# Nanobody substitutions at the surface of a DUF1934 protein

The target is a DUF1934 domain-containing protein from Bacillaceae: MGRKGRVKVKGKQGIPVSIDFETLIKDPHGRDKISFQANGLYYKKDDVSYLLFDENHEDRKIKATMKIGKGEVTIIRNGGVMMRHQYRVNETTEGTFSNELGVFQTKAYTKKLQFLVSEGPLKGVLQLGYKLFVGDENAGSYNITVSIKEATI

The starting nanobody is: EVQLVESGGGVVQPGGSLRLSCAASGFNFRVSMLYWYRQAAGIERELIAAIAFGTQANYVDSVKGRFTISRDNSENTMYLQMNSLRAEDTGLYYCARLDLQLVMSGASDSDLDSWGQGTLVTVSS

Co-folded model of the target and the binder:
Amino acid sequence: MGRKGRVKVKGKQGIPVSIDFETLIKDPHGRDKISFQANGLYYKKDDVSYLLFDENHEDRKIKATMKIGKGEVTIIRNGGVMMRHQYRVNETTEGTFSNELGVFQTKAYTKKLQFLVSEGPLKGVLQLGYKLFVGDENAGSYNITVSIKEATI
Amino acid sequence: EVQLVESGGGVVQPGGSLRLSCAASGFNFRVSMLYWYRQAAGIERELIAAIAFGTQANYVDSVKGRFTISRDNSENTMYLQMNSLRAEDTGLYYCARLDLQLVMSGASDSDLDSWGQGTLVTVSS
């Protein structure tokens, strides 16, 4: 478990998917909606689903990983800021952001986590709802819907 | 609309001091992580200081002990106090923020989405 972190799950059995993300954010300053589309790979191992986000170029590095288990999601993003957060339904969990100047911590209390997926053709929806805390401050409520489907091409 | 406006740059002799300000609007300032970058001519922007929510601040070695980053959440303003300035501190200084909403929502693979226009600092004898 230790030194390398997560097992990398990439191979000829990964299913190319198109992914739609929608996040509804509420905080004391108002409401926001953030949406984007991505292309990636989906695969399942030992009852855990993995989404790796990628551009449609074969040599692109994977920039984000979602590990989706029963009652638990782990999100790892690797950009200008490294981010890792685990979400467990009805629990407060810790997350980190790091850059060359340091490591910063957040907390999230997860209210909702549901993942429904069907195969032949692959289609799935993850719903993840949590409250985010930065220090002792409420940084808003996040309701994320991730829709995946087998890519056509 | 997110806006970041830097001010306080100018011309100063070596050993002098300047205080930069970054006025911010259009986002939840209190829970934002904020950054100062600088750019010398012909060089990529360099992260020099960061301030987390609360008062934790971090600096690159070249400015540690000379520069102090701070924030005033009641005025939505970040500051950079620069003391003992050197010629190599000359450059265009930008404030920036980590867009926590984009990072947490997974919408961007960039750690920074918004930049100010910059304020010029010239250290010359």

The site lies mostly on target strands. The binder's CDR3 runs across a hydrophobic patch that includes target M83, F97, L132 and Y142, and reaches target I25, D32 and F36. CDR1 and CDR2 gather around target F104 and the neighbouring loop at target L101. Numbering is sequential along each chain, with no antibody scheme. All structures and effects on binding described here are computed, and none has been measured.

## The hydrophobic patch and the surroundings of target F104

Scoring N58Q/M104F suggests essentially unchanged binding. In CDR2, glutamine keeps the asparagine's contact with target L101, reaches target F104 and hydrogen-bonds to the backbone of target V103. In CDR3, phenylalanine occupies much the same patch as methionine, adding target T106 and trading packing on target Y130 for a hydrogen bond from its own backbone. The added contacts bring no net gain, so the starting design remains the current lead.

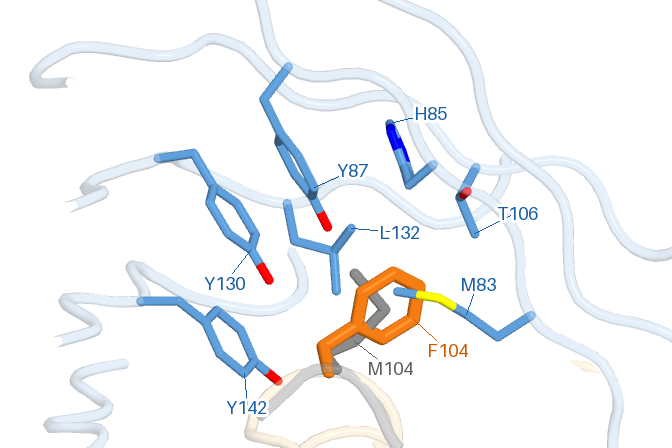
M104F among target M83, H85, Y130, L132 and Y142, with the old side chain gray, the new one orange and target residues blue. These views use one predicted model apiece and draw its polar contacts as dashes; the text counts only contacts that most of the models share.

One would expect the M33L mutant to bind about as tightly as the current lead. This CDR1 side chain rests on target F104 as either methionine or leucine, so the ring seems content with either aliphatic partner. Methionine stays.

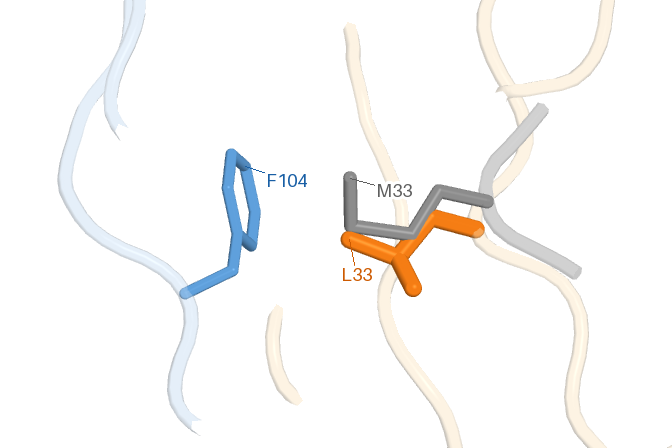
M33L beside target F104.

The predicted outcome of Y59L/D111W is a complex of much the same stability. Position 59 in CDR2 only grazes target L101, before and after. In CDR3, D111 has no steady partner, whereas tryptophan lies against target V81 and N99. The contacts do not explain why that extra packing earns nothing, and neither substitution is kept.

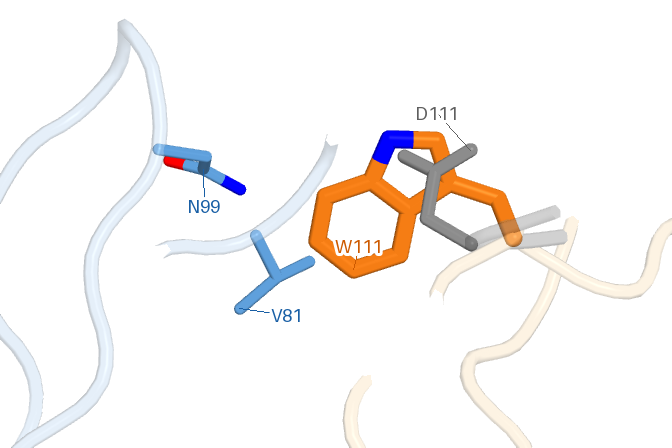
D111W with target V81 and N99, the old binder laid onto the new pose.

Under F53G, predicted affinity moves upward. The CDR2 phenylalanine leans on target V134, and glycine merely brushes target V134 and G135. The gains lie elsewhere: binder A50 meets target F104, binder Q56 meets target Q105, and the backbone of binder A107 hydrogen-bonds to target H57. Removing the ring probably lets the nanobody settle more favorably. This mutant becomes the current lead.

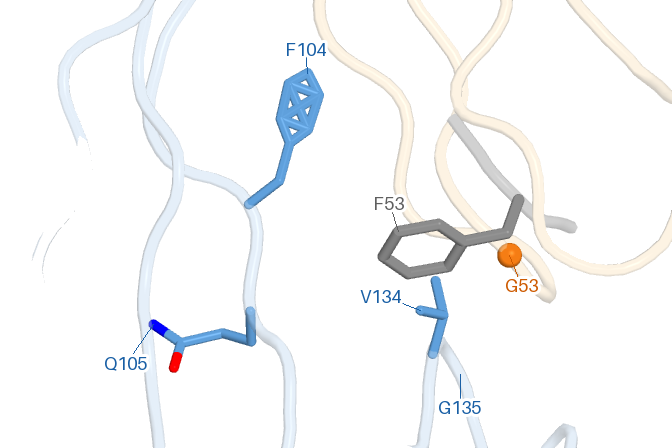
F53G with target F104, Q105, V134 and G135.

Scoring M104F/A107S suggests better binding. Phenylalanine at binder 104 adds target M83 and T106 to the methionine's contacts and gives up target Y130. Further along CDR3, serine keeps the alanine's backbone hydrogen bond to target H57 and also touches target I34. An aromatic ring is a reasonable match for this patch, but M104F was part of a neutral pair earlier, so the gain could depend on the serine or on the changed background. Both are carried forward.

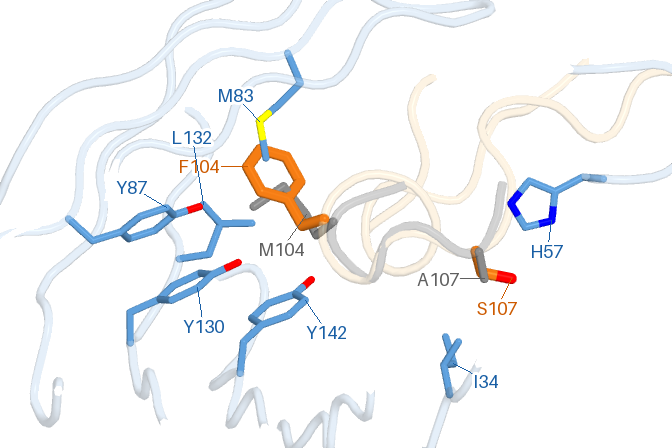
M104F/A107S with target I34, H57, M83, Y130, L132 and Y142.

## CDR3 and the charged rim

One would expect G54K/V103F/S110G to bind more tightly than the current lead. In CDR2, lysine forms a salt bridge with target E137 where glycine had no steady contact. Phenylalanine at binder 103 retains the valine's contacts with target V81 and M83 and its backbone hydrogen bond to target R77, and now also lies against that arginine. Binder 110 stays marginal, shifting from target R60 toward V81. The charge pair and the larger ring are both plausible contributors, and all three substitutions are kept.

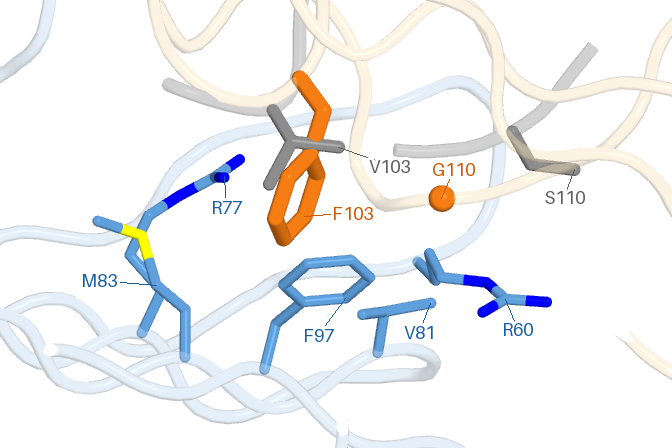
V103F/S110G with target R60, R77, V81, M83 and F97.

The predicted outcome of N58I/Q101Y/D111N is a strongly destabilized complex. Isoleucine at binder 58 preserves the packing but cannot make the hydrogen bond that asparagine now offers the backbone of target V103. Tyrosine at binder 101 still bonds to target D27 but loses the glutamine's bond to the backbone of target A139. Binder 111 exchanges a salt bridge with target R60 for a hydrogen bond to the backbone of target D59. Each substitution gives up a polar interaction, so the blame cannot be assigned, and the current lead stands.

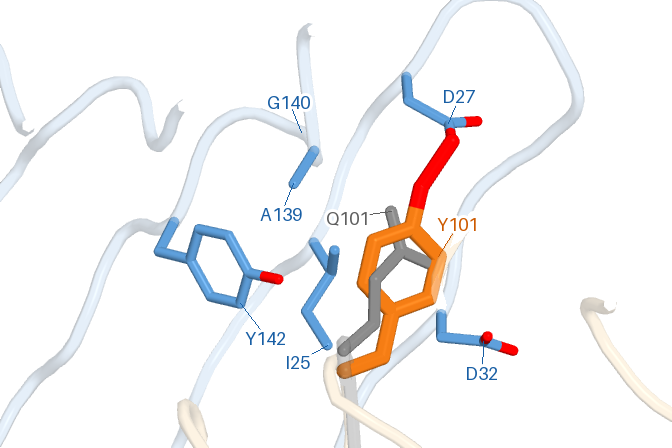
Q101Y with target I25, D27, D32, A139 and Y142.

Under Y35R/G110R/D111A, modelled affinity rises. Where glycine hardly touched the target, binder R110 forms a salt bridge with target D32 and a backbone-to-backbone hydrogen bond with target E58. Alanine at binder 111 surrenders the bridge to target R60 and tucks against target E58 and D59. Adding positive charge and removing a carboxylate plausibly suits this acidic stretch. In CDR1, R35 replaces a tyrosine that grazed target N99 and sits near target R60, a like-charge pairing with no obvious benefit. All three enter the current lead.

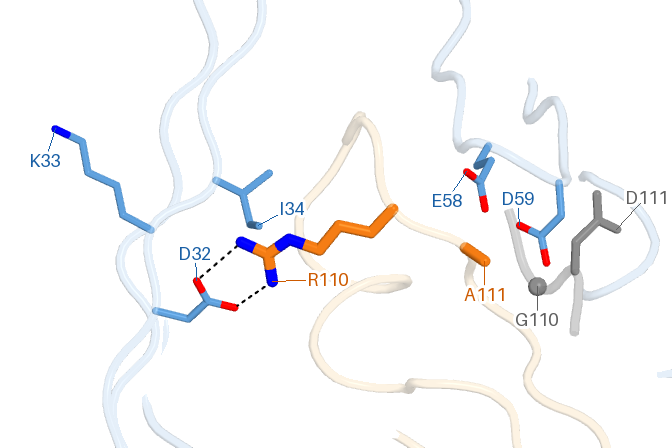
G110R/D111A with target D32, K33, I34, E58 and D59, the old binder laid onto the new pose.

## The middle of CDR3 and the region around target F36

Scoring I51R/K54Q/F103I suggests much poorer binding. Position 51 in CDR2 scarcely reaches target F104 with either side chain, although arginine at a normally inward-facing position could disturb the nanobody itself. Glutamine at binder 54 still touches target E137 but cannot form the salt bridge. Isoleucine at binder 103 keeps target V81 and M83 and picks up target F97, yet loses the ring's packing against target I62, R77 and M82. Any of these could matter, and none is kept.

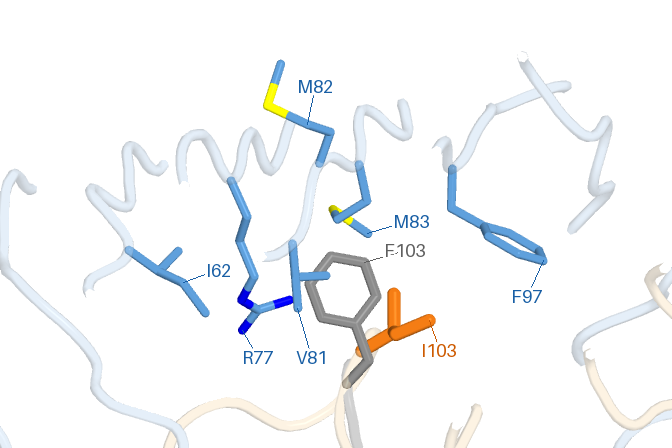
F103I with target I62, R77, V81, M82, M83 and F97.

One would expect F104I/S107F/R110V to bind far more weakly than the current lead. Isoleucine at binder 104 holds only target L132, losing target M83 and F97 and the backbone hydrogen bond to target R77. Phenylalanine at binder 107 leaves the serine's place beside target F36, E55 and N56 and lies on target R77 instead. Valine at binder 110 has no steady contact, so the links to target D32 and E58 disappear. CDR3 seems to loosen at several points at once, and the mutant is set aside.

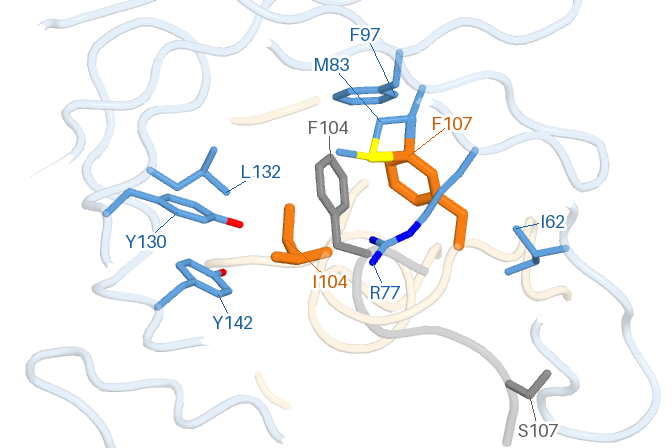
F104I/S107F with target I62, R77, M83, F97 and L132, the old binder laid onto the new pose.

The computed outcome of K54H/A57M/S107W is a less stable complex. Histidine at binder 54 loses target E137 entirely, and methionine at binder 57 finds no partner where alanine skimmed target F104. Tryptophan at binder 107 gives up the serine's hydrogen bond to the backbone of target N56, bonds to target E55, and reaches a hydrophobic cluster of target F21, F36, F53, M66, I75 and I144. That packing looks attractive, but it either carries a cost of its own or fails to offset the other changes. The current lead is retained.

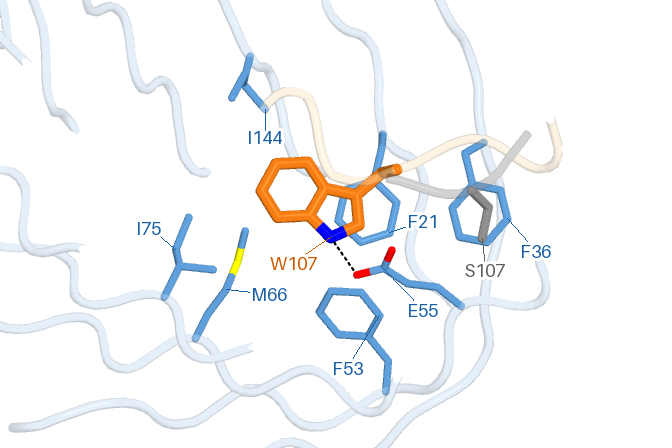
S107W with target F21, F36, F53, E55, M66, I75 and I144.

Under Q101R/S107L/R110G, predicted affinity falls steeply. Arginine at binder 101 forms salt bridges with target D27 and D32 but loses the glutamine's contacts with target Y142 and the A139 backbone. Leucine at binder 107 touches only target I34, without the serine's hydrogen bond, and glycine at binder 110 lets go of target D32 and E58. Pairing target D32 from another position apparently cannot rescue this combination, which is dropped.

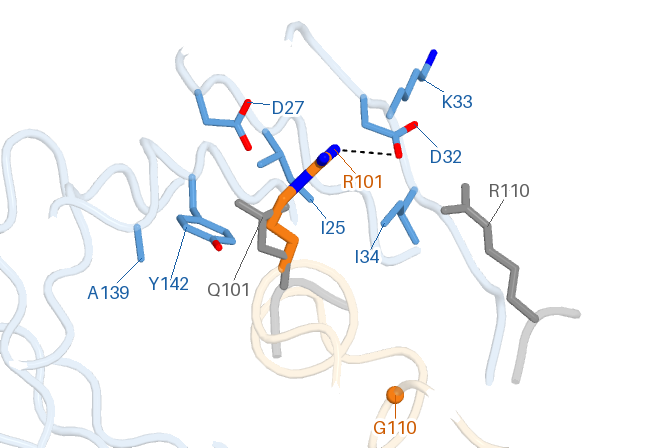
Q101R/R110G with target I25, D27, D32, A139 and Y142.

Scoring F103M/G106K/R110N suggests far weaker binding. Methionine at binder 103 lies on target V81 and F97, leaving most of the surface that the ring covered. Lysine at binder 106 touches target F36 but loses the glycine's backbone hydrogen bond to target H57, perhaps because a side chain alters the course of the loop. Asparagine at binder 110 replaces none of the arginine's contacts. These effects cannot be separated, and the current lead stays as it is.

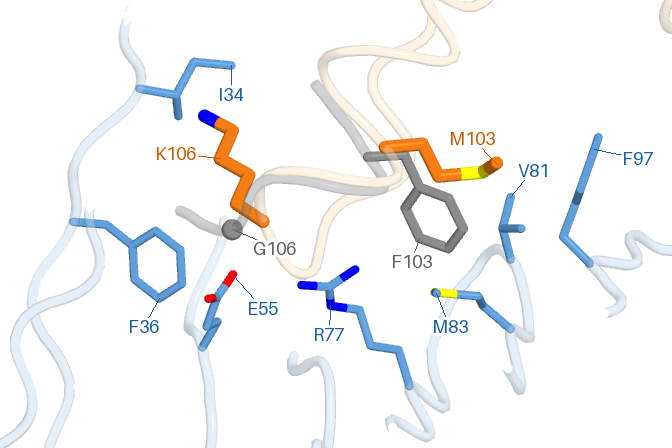
F103M/G106K with target F36, E55, R77, V81, M83 and F97.

## CDR1 and the flanks of CDR3

One would expect M33D to bind more weakly than the current lead. The CDR1 methionine now lies against both target F97 and F104, whereas aspartate touches only F97. Nearby, binder A52 loses target F97 and binder N58 loses its bond to the backbone of target V103. Since leucine was tolerated earlier, the likely requirement is a nonpolar side chain: a short carboxylate is costly to strip of water beside aromatic rings. Methionine is kept.

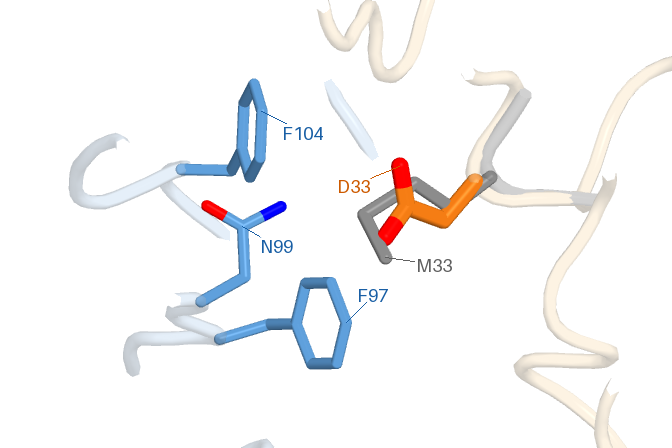
M33D with target F97, N99 and F104.

The predicted outcome of Y59L/Q101I/S108Q is a destabilized complex. Binder 59 again only skirts target L101. Isoleucine at binder 101 keeps target I25 but loses target Y142 and the hydrogen bonds to target D27 and A139. Glutamine at binder 108 trades the serine's bonds to target N56 and H57 for side-chain bonds to the backbone of target Q37, D54 and N56, with packing around target F36. Lost polar contacts at binder 101 are a reasonable suspect, though no mutant isolates them. These substitutions are not adopted.

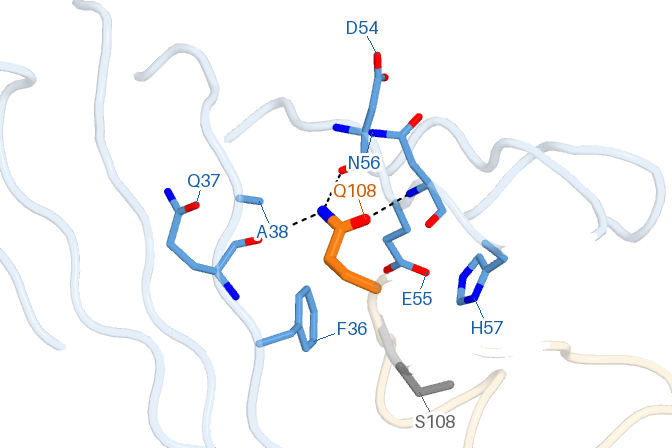
S108Q with target F36, Q37, D54, E55, N56 and H57.

## The whole interface

The best design in the series is Y35R/F53G/G54K/V103F/M104F/A107S/S110R/D111A. It is predicted to bind far better than the start, with a confidently modelled interface.

Its sequence is: EVQLVESGGGVVQPGGSLRLSCAASGFNFRVSMLRWYRQAAGIERELIAAIAGKTQANYVDSVKGRFTISRDNSENTMYLQMNSLRAEDTGLYYCARLDLQLFFSGSSDRALDSWGQGTLVTVSS

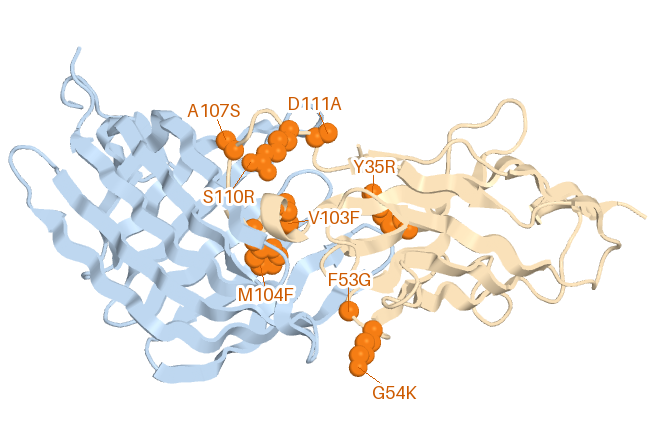
The whole final complex, with the target pale blue, the binder pale orange and side chains that differ from the start as orange spheres.

The predictions favor a CDR3 with a hydrophobic middle and polar flanks. Phenylalanines at binder 103 and 104 cover target I62, V81, M83, F97 and L132. On one side, binder Q101 hydrogen-bonds to target D27 and the A139 backbone. On the other, the small binder residues G106, S107 and S108 bond to target N56 and H57. At the rim, binder K54 pairs with target E137 and binder R110 with target D32, while binder A111 sits against target E58 and D59. These preferences all come from combined substitutions, so individual contributions remain inferences.

The single substitutions give firmer guidance: the predictions favor glycine over phenylalanine at binder 53, and a nonpolar side chain over aspartate at binder 33, facing target F97 and F104. They disfavor combinations that replace the CDR3 rings with aliphatic side chains, exchange binder Q101, put bulk at binder 106 or 107, or remove the positive charge at binder 54 or 110. Extra contacts alone are a poor guide here, since several mutants gain them without any rise in predicted affinity.